Client: The target is CheW, a bacterial chemotaxis protein: MEEQKRSRPSEADRATDDPWGILSRDDDQSFFCMRMLGERYAFDASHALEVIRLGLLTRLPASPSFLPGVFNHRGEVLAVLDLGQLISDKPTSFAHGSRSVIVQAGPWKLALLAEGIEGLIRIRSEDLEPPPSAGSSTAELLSQVGHDDRGAVAILDLRRVVDAARARSLA

The starting minibinder is: MSERRREERLRAAIIWTLLQGPGAESELGKEFQREVLEAIEKDKDPEEKVAEVLERFRDRFLEELRR

This is the structural model for those sequences.
């Protein structure tokens, strides 16, 4: 039986067309997806505030390689976190103007530097699975592993990512 | 621990506490952010100016930790 389903483009239409919540997309989780060193990484979309193009960074004295600098974002000073350097100890190969995403993880607001930005993706709950057992520093940063039509996605726990960056800065 | 490493850890603690963390909304944190923002926007050598700001806030930060 072929299903004829028409997706609703607006919030108002959804409110009137799904009074029972049966057709809700709440079973799908939304993630913000980026690329690092040929791999796909994502995090809960609720953390993503804005995609920006980075300009010139101001380096912080004696900062670790995964914190290349700070910048002014609309009158607010934000630090940049280089995920490639934090996760893999490999410098991210970016030219000036690399893209990043501003995120909020609890009380911390900062920009994540990545090699590329895929943007919002949706993964069905059945396509999510627990991360592999702890045995690497990268695995400890994951909340889940998922798959979509573009392949595997490592799903980061941003609070753990920030905690790891803080711990390494202070160790 | 070497003195250089102690200084690096102190700078990191100031940055994580006053620039990005919960302390950023404190009076000390707001003042620190304002001075870093001015360095980024107005100084011809912002990296050197930020280092200067960190040194000036060092003792004040240590006093806050002791309270």

How does it sit?

Consultant: Every structure here is computed, and every verdict on binding comes from a prediction, not a measurement. The binder has three helices. On the first, Trp16 nestles among target residues including Leu67, Trp108 and Val162, and hydrogen-bonds to Ser169. On the second, Val36, Leu37 and Ile40 gather around target Val77. The third rests on target Arg59 and Pro61.

Client: What does L19N/E41D do?

Consultant: It is predicted to bind much worse. Binder Leu19 lies against target Val77; asparagine keeps that contact and adds a backbone hydrogen bond. Binder Asp41 still hydrogen-bonds to target Asn72 but loses glutamate's packing there. Burying a polar group at 19 may be costly, though either substitution could be responsible.

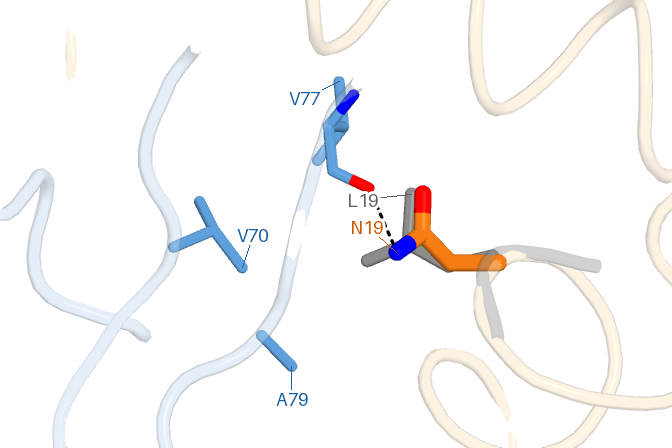
L19N near target Val70, Val77 and Ala79, with the old side chain gray, the new one orange and target residues blue. Each close-up shows one of several predicted models, with close polar atoms joined by dashes; the text follows the consensus of the predictions, so the two can differ.

Client: And R66A?

Consultant: Predicted binding is about the same. At this end of the binder's third helix, neither arginine nor alanine makes lasting contact with the target. The starting design remains the running best.

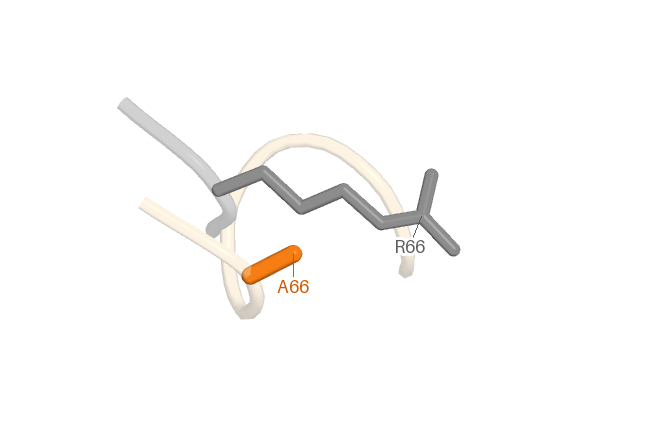
R66A, with no target residue close enough to draw.

Client: What about G21V?

Consultant: That variant is predicted to bind worse. Gly21, in a binder loop, grazes target Pro107 and Trp108; valine grazes only Pro107, and binder Leu19 shifts from target Val77 to Ala79. The loop may need glycine's flexibility.

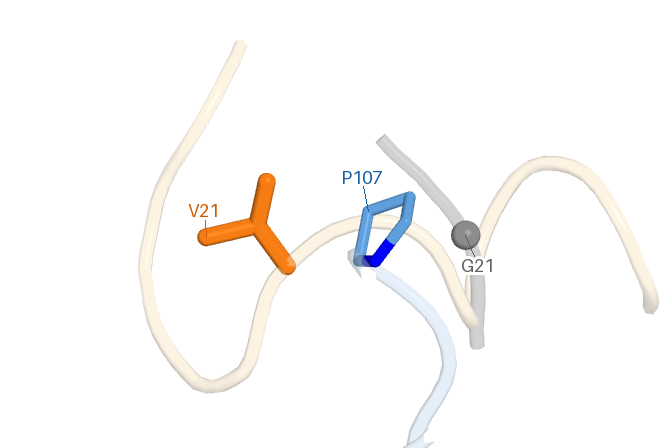
G21V near target Pro107, with the old binder laid onto the new pose.

Client: How does W16F/Q20L fare?

Consultant: There is little predicted change, so it isn't kept. Binder Phe16 loses tryptophan's contacts with target Leu110 and Ser169, including the hydrogen bond. At binder position 20, glutamine touches target Ala79, while leucine also reaches Trp108 and Leu110 and forms a backbone hydrogen bond with Lys109. A loss and a gain may cancel.

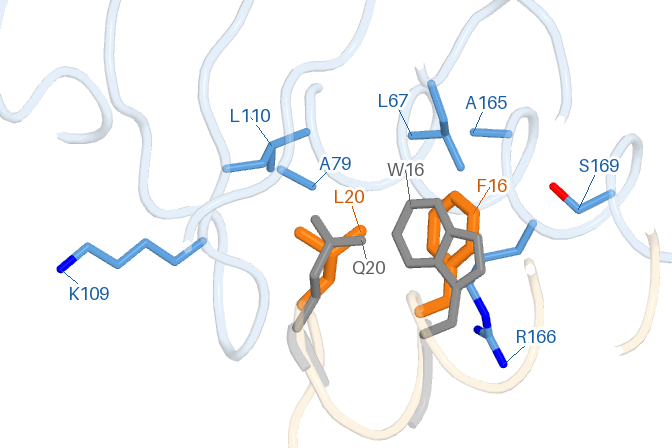
W16F/Q20L among target Leu67, Ala79, Leu110 and Ser169.

Client: And E8F/R9Y, on the first helix?

Consultant: The pair is predicted to bind worse. Binder Phe8 adds target Ser63 to the existing Ala62 contact. Tyr9 lies on target Pro64, Arg168 and Ser169, giving up arginine's hydrogen bond to the Leu170 backbone. The new aromatic contacts may not repay that loss.

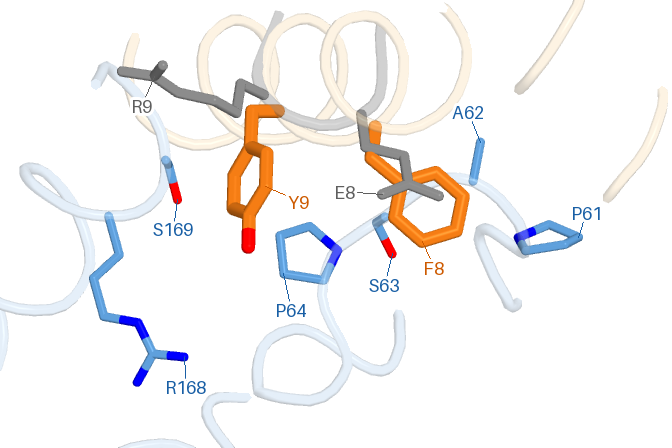
E8F/R9Y near target Ala62, Ser63, Pro64 and Ser169, with the old binder laid onto the new pose.

Client: What happens with L19E?

Consultant: It is predicted to bind much worse. The glutamate leaves target Val77, touches Trp108 and hydrogen-bonds to the Ala79 backbone. Stripping water from a charged group is expensive, and both polar replacements suggest this spot prefers a hydrophobic side chain.

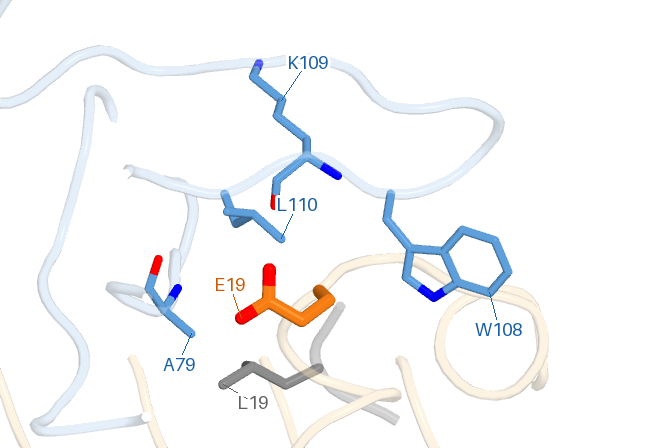
L19E near target Ala79 and Trp108, with the old binder laid onto the new pose.

Client: How about E8D/L54F?

Consultant: This variant is predicted to bind better and becomes the running best. Binder Asp8 touches target Ala62, as glutamate does. On the third helix, Leu54 reaches only target Pro61, whereas phenylalanine covers Leu60 too. A broader nonpolar contact is a plausible reason, but neither substitution is tested alone.

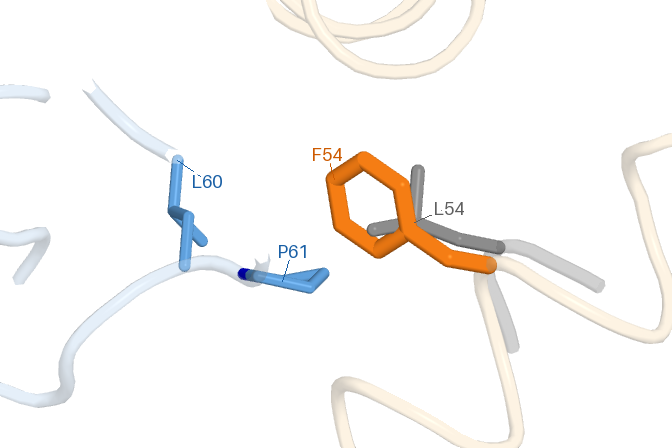
L54F beside target Leu60 and Pro61.

Client: What does L37N/E47V do to that design?

Consultant: It is predicted to bind much worse. Binder Leu37 spans target Asn72, Gly75 and Val77; asparagine hydrogen-bonds to Asn72 and retains Val77 but loses Gly75. Binder position 47 moves from target Arg59 to Pro61, which Phe54 no longer touches. Less nonpolar cover at 37, or losing an acid beside arginine, could explain it.

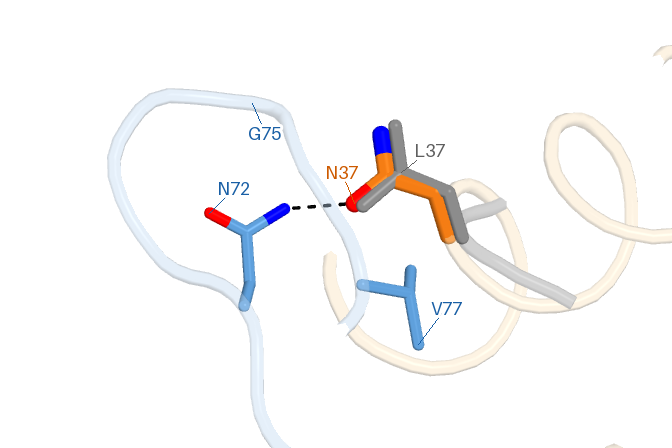
L37N near target Asn72, Gly75 and Val77.

Client: And Q33M, on the second helix?

Consultant: The variant is predicted to bind much worse, although both side chains only skim target Val77. Elsewhere contacts shuffle: binder Arg9 loses its hydrogen bond and Leu18 replaces Ile15 on target Leu60. The contacts don't clearly explain so large a drop.

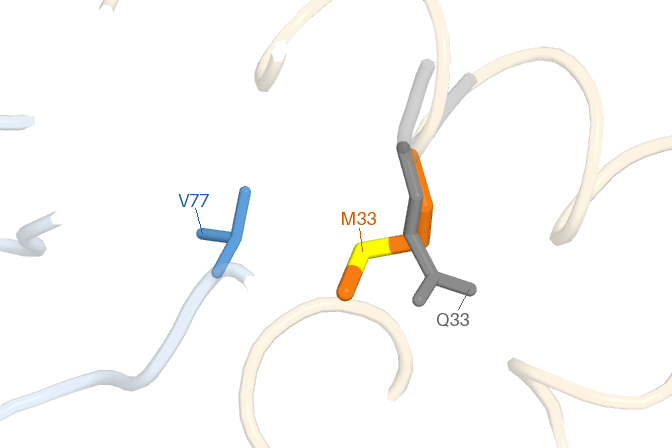
Q33M near target Val77.

Client: What about E47T/F54H?

Consultant: Together they are predicted to bind much worse. Binder Thr47 only brushes target Thr58 and Arg59, loosening glutamate's hold on the arginine. His54, more polar than phenylalanine, keeps target Pro61 but loses Leu60. Either loss could matter.

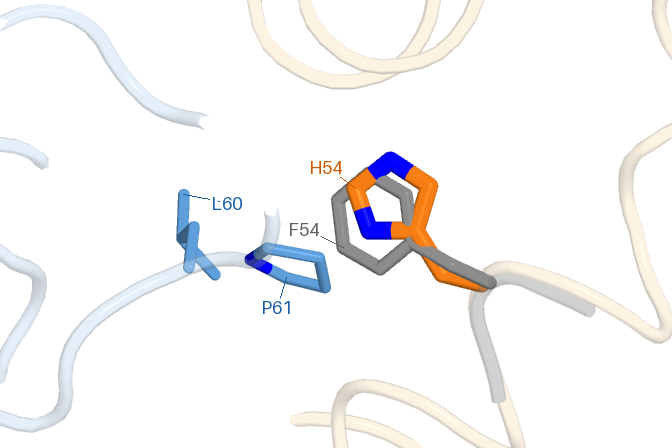
F54H beside target Leu60 and Pro61.

Client: How does Q20R/V50Y come out?

Consultant: It is predicted to bind much worse. In the running best, binder Gln20 lies on target Trp108; arginine trades that for a backbone hydrogen bond with Lys109. Binder Tyr50 presses on target Leu60 and Pro61, which valine hardly reaches, and Phe54 loses Leu60. Crowding there, or a charge beside a nonpolar patch at 20, may be responsible.

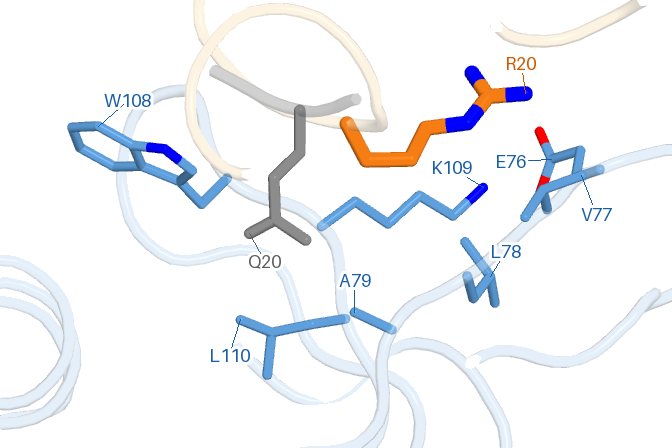
Q20R near target Ala79, Trp108, Lys109 and Leu110.

Client: And R11L/A12E?

Consultant: This pair is predicted to bind worse. Binder Leu11 keeps arginine's contact with target Pro61 and adds Ala62. Glu12 keeps alanine's contact with target Ser169 and adds Pro64. Those gains don't explain the decline, though replacing a small, close-fitting alanine with an acid might.

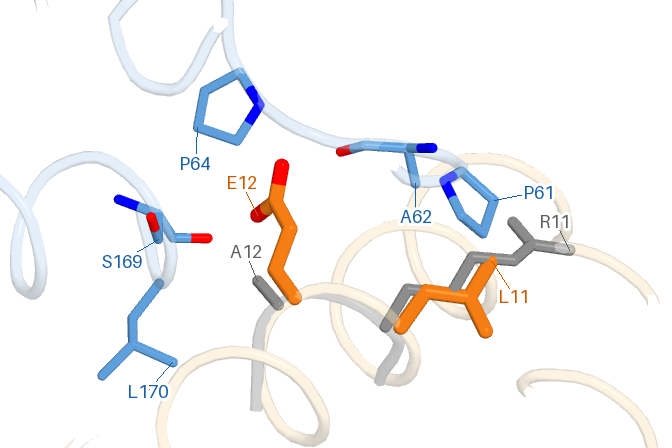
R11L/A12E near target Pro61, Ala62, Pro64 and Ser169.

Client: What does Q20I do?

Consultant: It is predicted to bind better, so it joins E8D/L54F in the running best. Where binder Gln20 touches only target Trp108, isoleucine also reaches Ala79 and Leu110, and its backbone hydrogen-bonds with Lys109. Leucine makes the same contacts, and arginine the same hydrogen bond, so nonpolar packing is the likelier source of the gain.

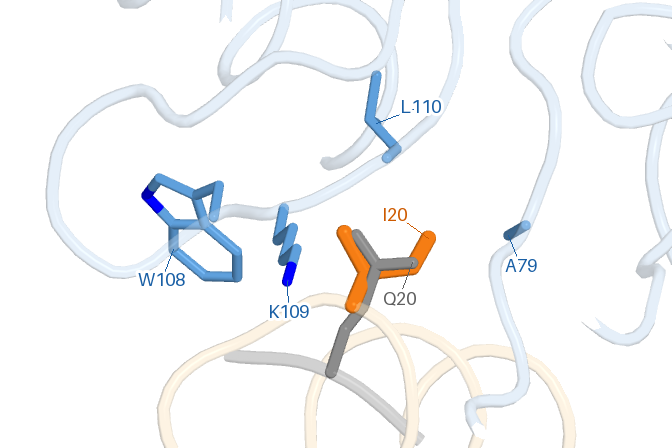
Q20I among target Ala79, Trp108, Lys109 and Leu110.

Client: And G21N, next door?

Consultant: That is predicted to bind much worse. Asparagine leans on target Trp108, which glycine only grazes, while binder Pro22 slips from target Pro107 and Trp108 to Lys109. As with valine, a side chain here may disturb the loop.

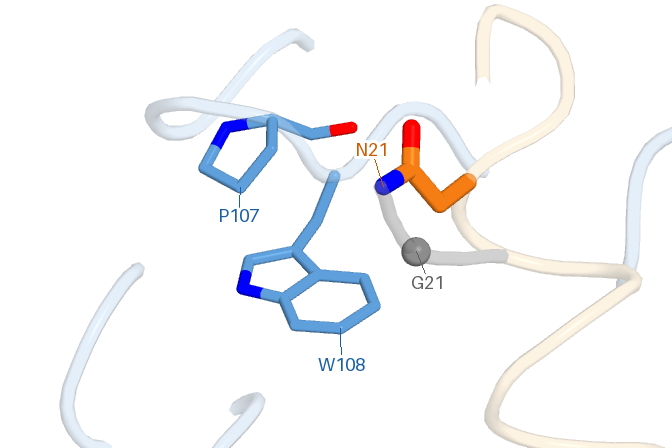
G21N near target Pro107 and Trp108.

Client: What about G21N/E47D?

Consultant: This variant is also predicted to bind much worse. Binder Asn21 again meets target Trp108. Asp47 keeps glutamate's contact with target Arg59 and adds a hydrogen bond to its backbone. G21N alone causes a large drop, so this says little about aspartate.

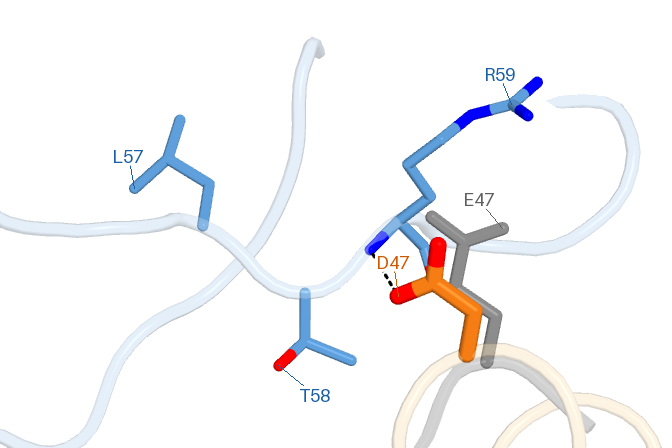
E47D near target Leu57, Thr58 and Arg59.

Client: How does T17D fare?

Consultant: Predicted binding barely changes, and it isn't kept. Although position 17 follows binder Trp16, neither threonine nor aspartate steadily touches the target, which may explain the tolerance.

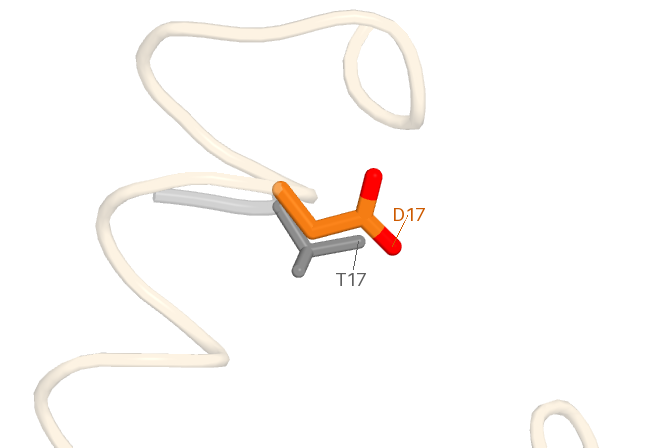
T17D, with no target residue close enough to draw.

Client: Which design is best overall?

Consultant: The one carrying E8D/Q20I/L54F. It is predicted to bind much better than the start, with a confidently modelled interface: MSERRREDRLRAAIIWTLLIGPGAESELGKEFQREVLEAIEKDKDPEEKVAEVFERFRDRFLEELRR

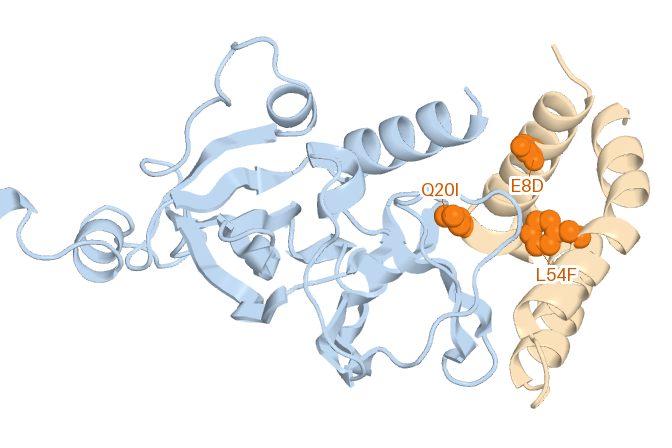
The final complex, target pale blue and binder pale orange, with side chains that differ from the start as orange spheres.

Client: So what does this target want from a binder?

Consultant: The predictions favor hydrophobic side chains on three patches. Binder Trp16 and Ile20 cover the surface around target Trp108 and Leu110. Binder Leu19, Val36, Leu37 and Ile40 surround target Val77. Binder Ile15 and Phe54 cover target Leu60, with Phe54 also on Pro61. Single substitutions support Ile20, Leu19 and the loop's Gly21; the case for Trp16, Leu37 and Phe54 rests on contacts and paired changes.

At the edges, the predictions favor keeping binder Arg9 by target Leu170, Glu41 by Asn72 and Glu47 by Arg59, though none is tested alone. Binder positions 17 and 66 tolerate the substitutions tried. The predictions disfavor a side chain at 21, methionine at 33, and polar or charged groups on the nonpolar patches, even when they bring a new hydrogen bond.